Substitutions in a nanobody designed against a DUF1364 family protein

The target is a DUF1364 family protein, possibly a single domain of it, with the sequence: MMLKAPVYRSSRWLAAVRSLECCVMCGRYGVQAAHRNEGKGMARKVDDCLTAALCPDCHREIDNGHGLTREERRQRMDAAIIETIAQLARRGLIRVE

Its binding site combines loop and helical surfaces, and the starting binder is a 123-residue nanobody (VHH) with the sequence: QLQLVETGGGLVKPGGSLRLSCVVSGFNLMFFFLAWVRQAPGKELEWVSSIDGVTGKTYYEDSVKGRFTISTDNAKNTLYLQMSSLKPEDTAVYYCARSRTRPVRDLGALDHWGQGTQVTVSS

Modelled complex:
Amino acid sequence: MMLKAPVYRSSRWLAAVRSLECCVMCGRYGVQAAHRNEGKGMARKVDDCLTAALCPDCHREIDNGHGLTREERRQRMDAAIIETIAQLARRGLIRVE
Amino acid sequence: QLQLVETGGGLVKPGGSLRLSCVVSGFNLMFFFLAWVRQAPGKELEWVSSIDGVTGKTYYEDSVKGRFTISTDNAKNTLYLQMSSLKPEDTAVYYCARSRTRPVRDLGALDHWGQGTQVTVSS
């Protein structure tokens, strides 16, 4: 039986995500650090590095949008997380030491 | 700001081909459904084709299946419509538009539109 890995928590990571300022999806100014929030049962322990810089409207649509299937919402969130990580790296907000 | 700009329209003979482009700015097209909609003279707006920017899944109105191809180039933030075997009834102003929700035959889900480009198919 493998031990459950610790959850990565970093307020610095979340602040870096928010500092991107513009929604990675729609370009609107003003972002939240939106966690990957799919299919975790009742406990929602998701690493802080698995976050996307999303405006409130895009965040709400990803979480609860009626016009998208659950799979479509998951695909968009995962793509947004990847784009967010890319932007953090391009701006030097994350790097390999 | 947020813009969608269509180019590539023109006059073409029946049986000919055109490629329309829609360059978007102010948002990342890969996160949206994108659509082509057309309006022929004296007619209502008609949905033509849509693509899911994330998955690449495509949808076509029956009269254009096999003749038109919708595609995107994420690096250029550009949507395309390749039109082949053009007919006089394809004559219209063609608009690109964006939707947050699944592809639409209902135009009400389209929240941002381009200015349109004229396609004329005539002898």

Residues are numbered sequentially along each chain, not by an antibody scheme. All structures and effects on binding are computed, and none has been tested experimentally.

In the starting model, binder CDR1 lies along a target loop. Phe27 and Phe32 rest against target Cys26, Phe32 also meets target Met25, and Asn28 forms a main-chain hydrogen bond with that methionine. Binder Phe31 covers target Val24, Met25, Ala79 and Ala80, while Phe33 contacts target Leu68 and Arg76. In CDR2, Asp52 and Val54 face the target helix bearing Glu72, Gln75 and Arg76. In CDR3, Thr101 and Arg102 meet target Gly67. Each mutant is made from, and compared with, the best binder so far, called the baseline.

Changing Val54 to Gln in CDR2 leaves predicted affinity about the same. Glutamine preserves valine's packing against target Gln75 and Arg76 and adds hydrogen bonds to the Gln75 backbone and to Arg76, while binder Phe33 loses contact with that arginine. The new bonds may only repay the cost of taking a polar group out of water. Valine stays.

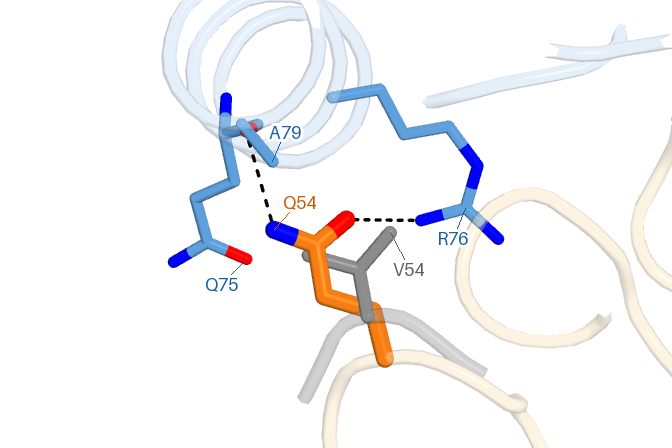
Val54 to Gln beside target Gln75, Arg76 and Ala79, with the old side chain in gray, the new one in orange and target residues in blue. The close-ups each come from a single predicted structure, whose polar contacts are dashed; some don't hold up in repeat predictions, and the text doesn't count them.

Arg100 to Ile with Thr101 to Met, both in CDR3, gives a predicted loss. In the baseline, Arg100 grazes target Cys26, Cys58, Glu61 and Leu68, and Thr101 sits against target Gly67. The mutant cannot be placed reliably, so contacts do not show which hydrophobic replacement is responsible. Neither is kept.

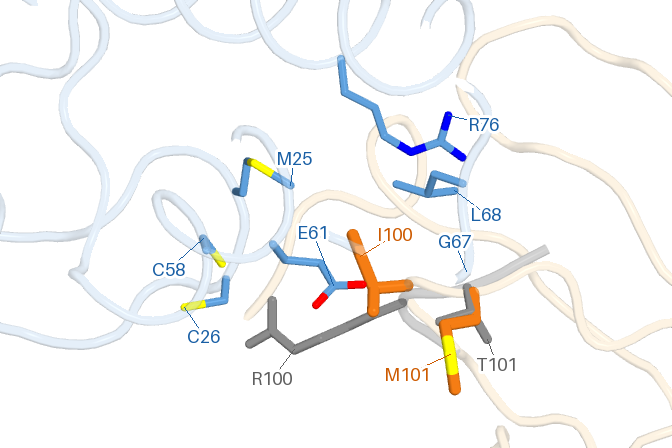
Arg100 to Ile and Thr101 to Met, with target Met25, Cys26, Cys58, Glu61, Gly67, Leu68 and Arg76.

With Phe31 to Tyr in CDR1, predicted affinity is lower. Phenylalanine occupies the nonpolar patch of target Val24, Met25, Ala79 and Ala80, whereas the mutant's binding geometry is uncertain. The added hydroxyl plausibly lacks room or a polar partner there, and Phe31 is retained.

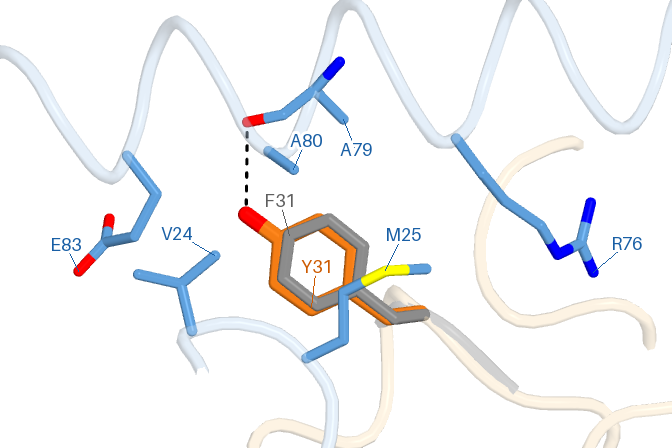
Phe31 to Tyr, with target Val24, Met25, Arg76, Ala79, Ala80 and Glu83.

The predicted effect of Phe33 to Leu in CDR1 is neutral. The ring's packing against target Leu68 and Arg76 gives way to a marginal contact with Arg76, suggesting that this packing contributes little. The baseline stands.

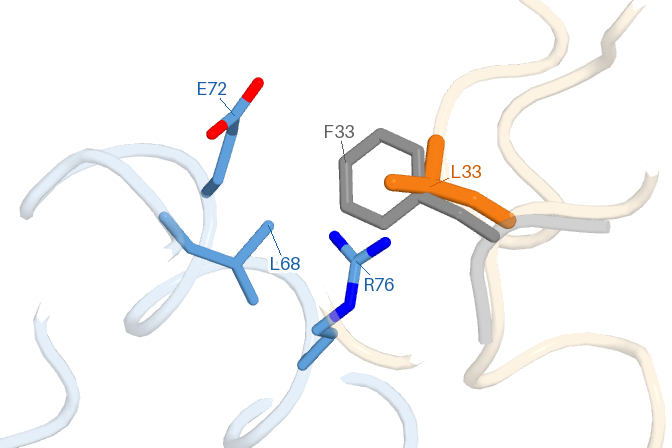
Phe33 to Leu, with target Leu68, Glu72 and Arg76.

Phe33 to Tyr produces no clear predicted gain or loss. Tyrosine still lies against target Leu68 and trades the packing on Arg76 for a hydrogen bond to target Glu72. The trade appears even and is not adopted.

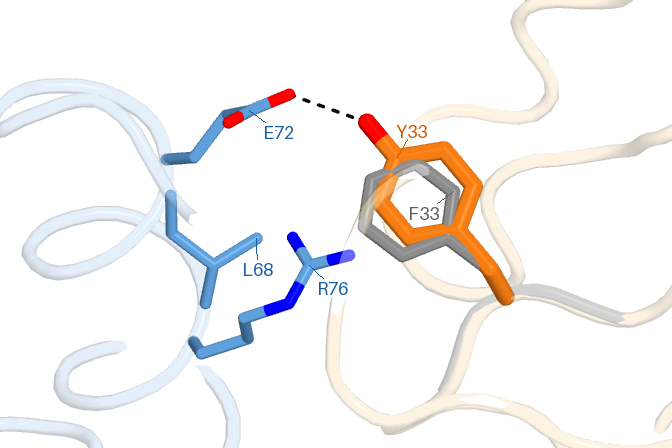
Phe33 to Tyr, with target Leu68, Glu72 and Arg76.

When Val54 to Ile is combined with Arg102 to Asn, the modelled interface improves. Isoleucine packs against target Arg76 alone, where valine also reached Gln75, and Asn102 gives up the main-chain hydrogen bond to target Gly67 without finding another stable contact. Binder Thr101 gains contact with target Leu68, while Phe33 loosens from target Leu68 and Arg76. These contacts do not readily explain the gain, and neither change can be credited alone. Both enter the baseline.

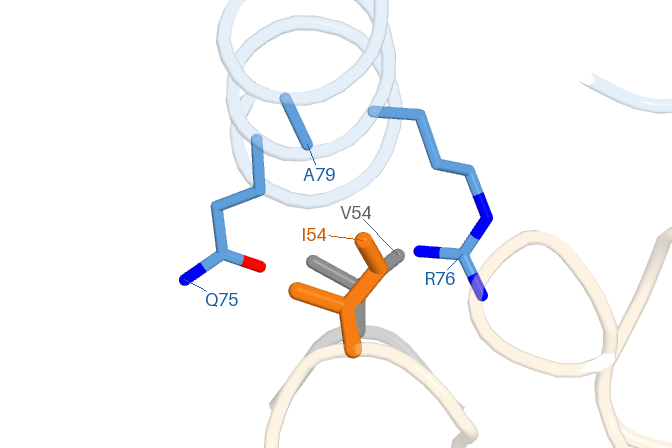
Val54 to Ile, with target Gln75, Arg76 and Ala79.

Gly26 to Ala together with Phe33 to Tyr, both in CDR1, leaves predicted affinity essentially unchanged. Like glycine, alanine only brushes target Cys26 and Gly27. Tyrosine replaces the now faint contacts of Phe33 with a hydrogen bond to target Glu72, again without evident benefit. Neither change is carried forward.

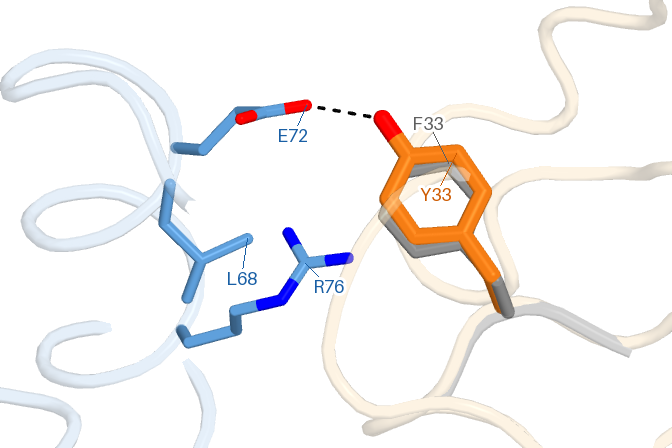
Phe33 to Tyr, shown with target Leu68, Glu72 and Arg76.

Asp52 to His in CDR2 causes a large predicted loss. Aspartate forms a salt bridge with target Arg76, despite lying near the like-charged target Glu72, and the histidine mutant has no dependable placement. A bulkier, mostly neutral ring cannot supply that charge pair, which suggests that the bridge outweighs the nearby repulsion. Asp52 stays.

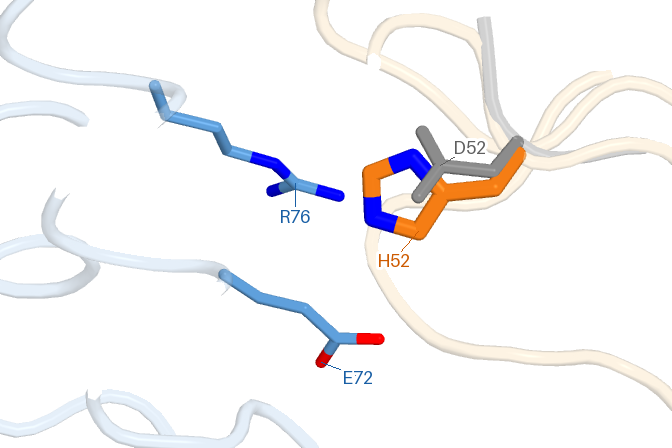
Asp52 to His, with target Glu72 and Arg76.

With Phe33 to His and Ile54 to Asp, the modelled interface deteriorates sharply. In the baseline, Phe33 lightly touches target Leu68, Glu72 and Arg76, and Ile54 lies against Arg76. The mutant model is too uncertain to assign contacts. Aspartate may sacrifice nonpolar packing and crowd negative charge near binder Asp52 and target Glu72, but the histidine could also contribute. Both are discarded.

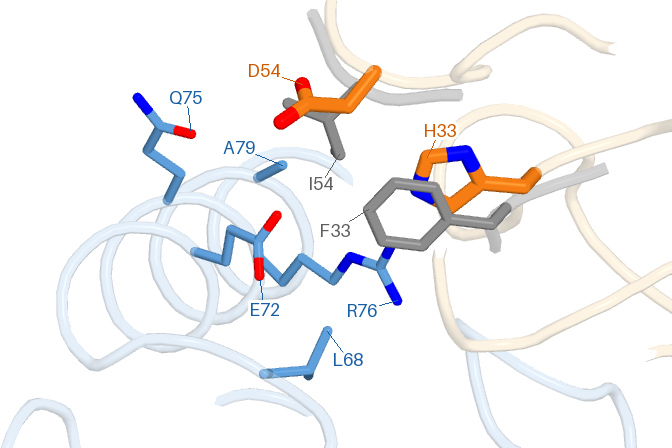
Phe33 to His and Ile54 to Asp, with target Leu68, Glu72, Gln75, Arg76 and Ala79.

For Gly26 to Pro in CDR1, predicted affinity is higher. Proline skims target Cys26 and Gly27 much as glycine does, and binder Thr101 loses its packing against target Leu68, so contacts do not account for the result. Proline restricts the backbone far more than glycine or alanine and may hold the loop in a suitable shape. Pro26 joins the baseline.

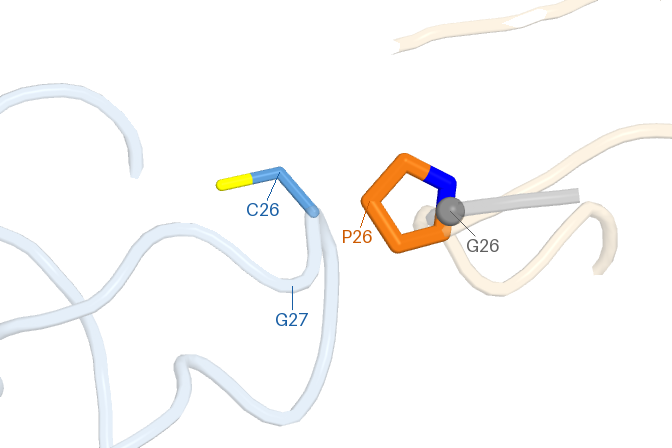
Binder Gly26 to Pro, with target Cys26 and Gly27.

Met30 to Trp in CDR1, paired with Thr101 to Leu in CDR3, has a strongly negative predicted effect. Beforehand, Met30 just reaches target Ala79 and Thr101 rests on target Gly67; afterwards, no reliable arrangement emerges. Either larger side chain might be hard to accommodate, and the baseline is unchanged.

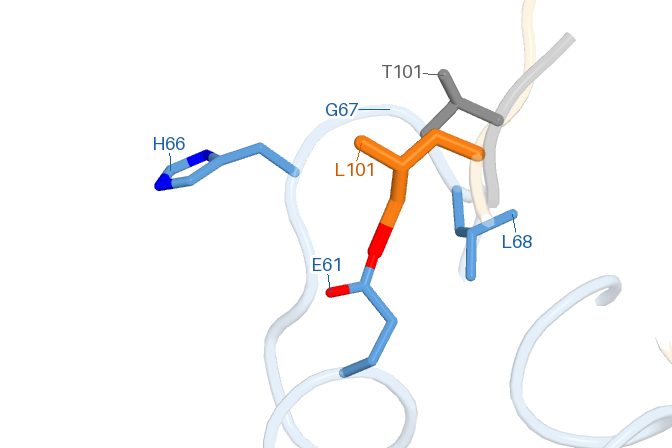
Thr101 to Leu, with target Glu61, His66, Gly67 and Leu68.

Combining Asn28 to Trp in CDR1 with Thr101 to Ile makes predicted affinity much lower. Tryptophan keeps the main-chain hydrogen bond to target Met25, and isoleucine extends the packing on target Gly67 to Leu68, leaving the loss unexplained by contacts. The pair is rejected. Each mutant with a larger hydrophobic residue at binder position 101 has fared worse, although always alongside a second change.

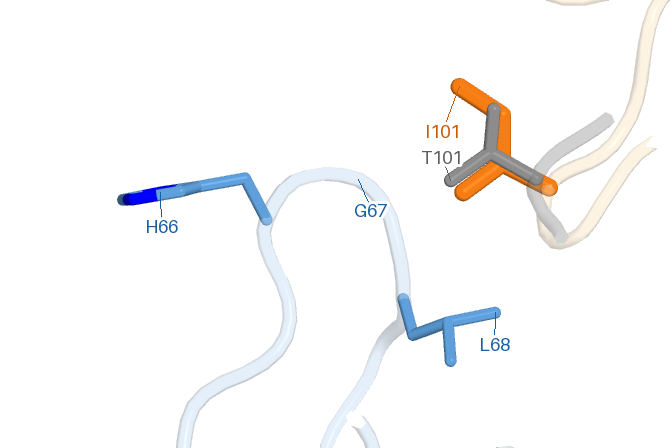
Thr101 to Ile, with target His66, Gly67 and Leu68.

Arg100 to Asn in CDR3 brings a large predicted loss. In the current baseline, arginine lies against target Glu61. The shorter asparagine makes only glancing contact with target Leu68 and Arg76, and a new backbone hydrogen bond between binder Phe31 and target Arg76 does not compensate. Arginine's reach and positive charge probably suit the acidic Glu61, and it is retained.

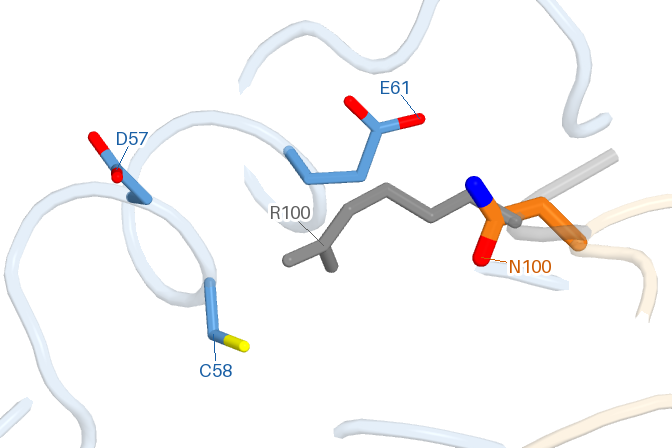
Arg100 to Asn, with target Asp57, Cys58 and Glu61.

On changing Phe32 to Tyr in CDR1 and Asp52 to Thr in CDR2, the modelled interface deteriorates greatly. The binder shifts, and the ring's packing against target Cys26 dwindles to light contacts with target Met25, Cys26 and Arg76. Threonine loses the salt bridge to Arg76 and has no lasting partner. This agrees with the histidine result at position 52, though tyrosine may share responsibility. Neither change is kept.

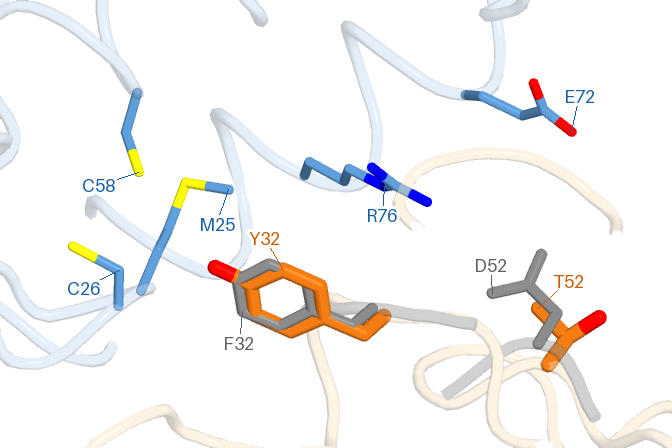
Phe32 to Tyr and Asp52 to Thr, with target Met25, Cys26, Cys58, Glu72 and Arg76.

The predicted effect of Phe31 to Glu is strongly negative. Glutamate makes no persistent contact in place of the ring's packing against target Val24, Met25, Ala79 and Ala80, and the binder docks differently. Burying a charge on this nonpolar patch is probably too costly. Phe31 remains.

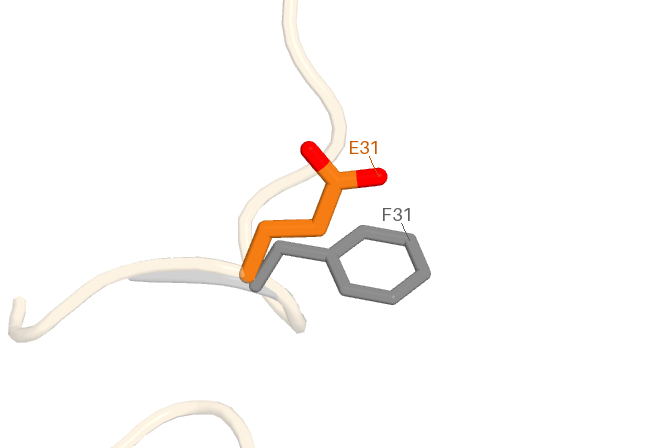
Phe31 to Glu, with the old binder laid onto the new pose and no target residue close enough to draw.

Ile54 to Leu in CDR2 yields a predicted gain. Leucine keeps the contact with target Arg76 and adds target Gln75, while binder Pro26 settles against target Gly27. The two side chains are the same size, so moving the branch farther from the backbone may give a better fit to the helix. Leu54 enters the baseline.

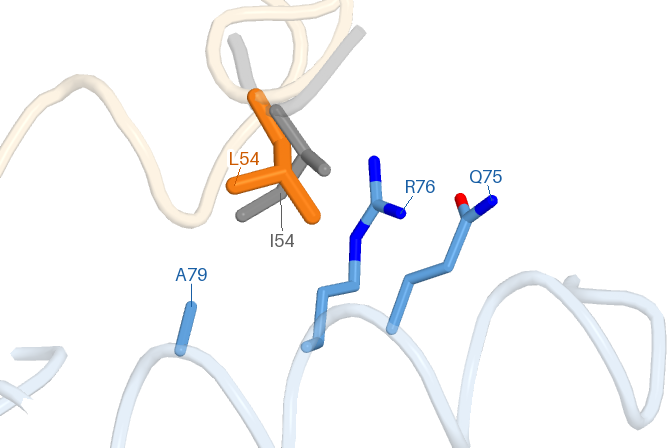
Ile54 to Leu, with target Gln75, Arg76 and Ala79.

With Asn28 to Tyr, predicted affinity is lower. The main-chain hydrogen bond to target Met25 survives, and the ring adds packing against target Val24 and Met25, so the contacts offer no clear cause. Together with the tryptophan mutant, this suggests that a large aromatic residue suits this loop position poorly. Asn28 stays.

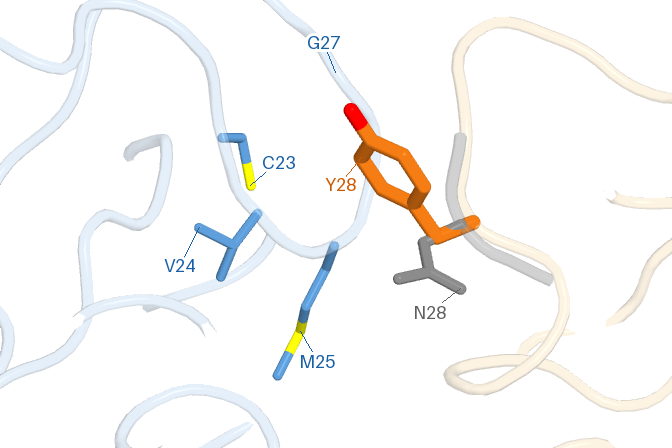
Asn28 to Tyr, with target Cys23, Val24, Met25 and Gly27.

Leu34 to Met in CDR1 has a neutral predicted effect. Neither side chain consistently touches the target, as fits a conservative exchange outside the interface. Leucine is kept.

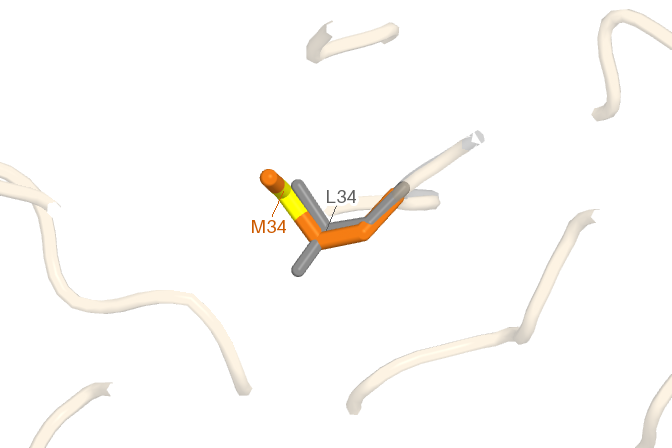
Leu34 to Met, with no target residue near enough to be shown.

Phe33 to Tyr on the present baseline leaves predicted affinity about level. Here phenylalanine packs against target Leu68, whereas tyrosine only grazes target Leu68, Glu72 and Arg76. The position again appears tolerant, and Phe33 is retained.

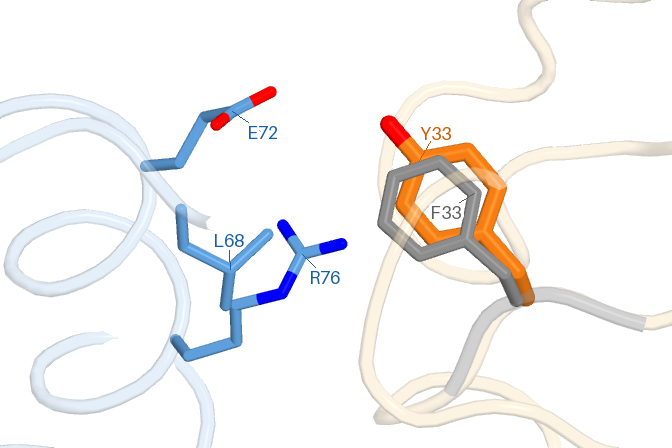
Phe33 to Tyr, alongside target Leu68, Glu72 and Arg76.

The best design carries Gly26 to Pro, Val54 to Leu and Arg102 to Asn. Its interface is modelled with confidence, and its predicted affinity is much higher than that of the starting binder. Its sequence is: QLQLVETGGGLVKPGGSLRLSCVVSPFNLMFFFLAWVRQAPGKELEWVSSIDGLTGKTYYEDSVKGRFTISTDNAKNTLYLQMSSLKPEDTAVYYCARSRTNPVRDLGALDHWGQGTQVTVSS

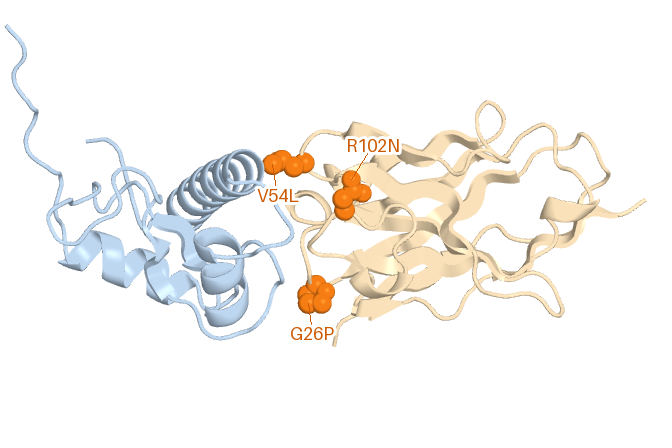
The whole final complex, with the target in pale blue, the binder in pale orange and side chains that differ from the start as orange spheres.

Against this target, the predictions favor three main anchors: Phe31 on the nonpolar patch of target Val24, Met25, Ala79 and Ala80, a negatively charged Asp52 paired with target Arg76, and a long, positively charged Arg100 beside target Glu61. They also favor leucine at binder position 54, against target Gln75 and Arg76, and proline at position 26, perhaps for loop shape. The best design keeps Phe27 and Phe32 on target Cys26, Asn28 bonded to the backbone of target Met25, and the small Thr101 on target Gly67, although positions 27, 32 and 101 are never varied alone. Binder positions 33 and 34 tolerate conservative changes, and the main-chain bond from position 102 appears dispensable.

The predictions disfavor a hydroxyl or negative charge at binder position 31, removal of the charge at 52 or 100, and large aromatics at 28. On the weaker evidence of paired changes, they also disfavor aspartate at 54 and bulkier hydrophobic residues at 101. Extra hydrogen bonds or packing do not by themselves ensure higher predicted affinity, and the favored designs keep the anchors intact while adjusting the residues around them.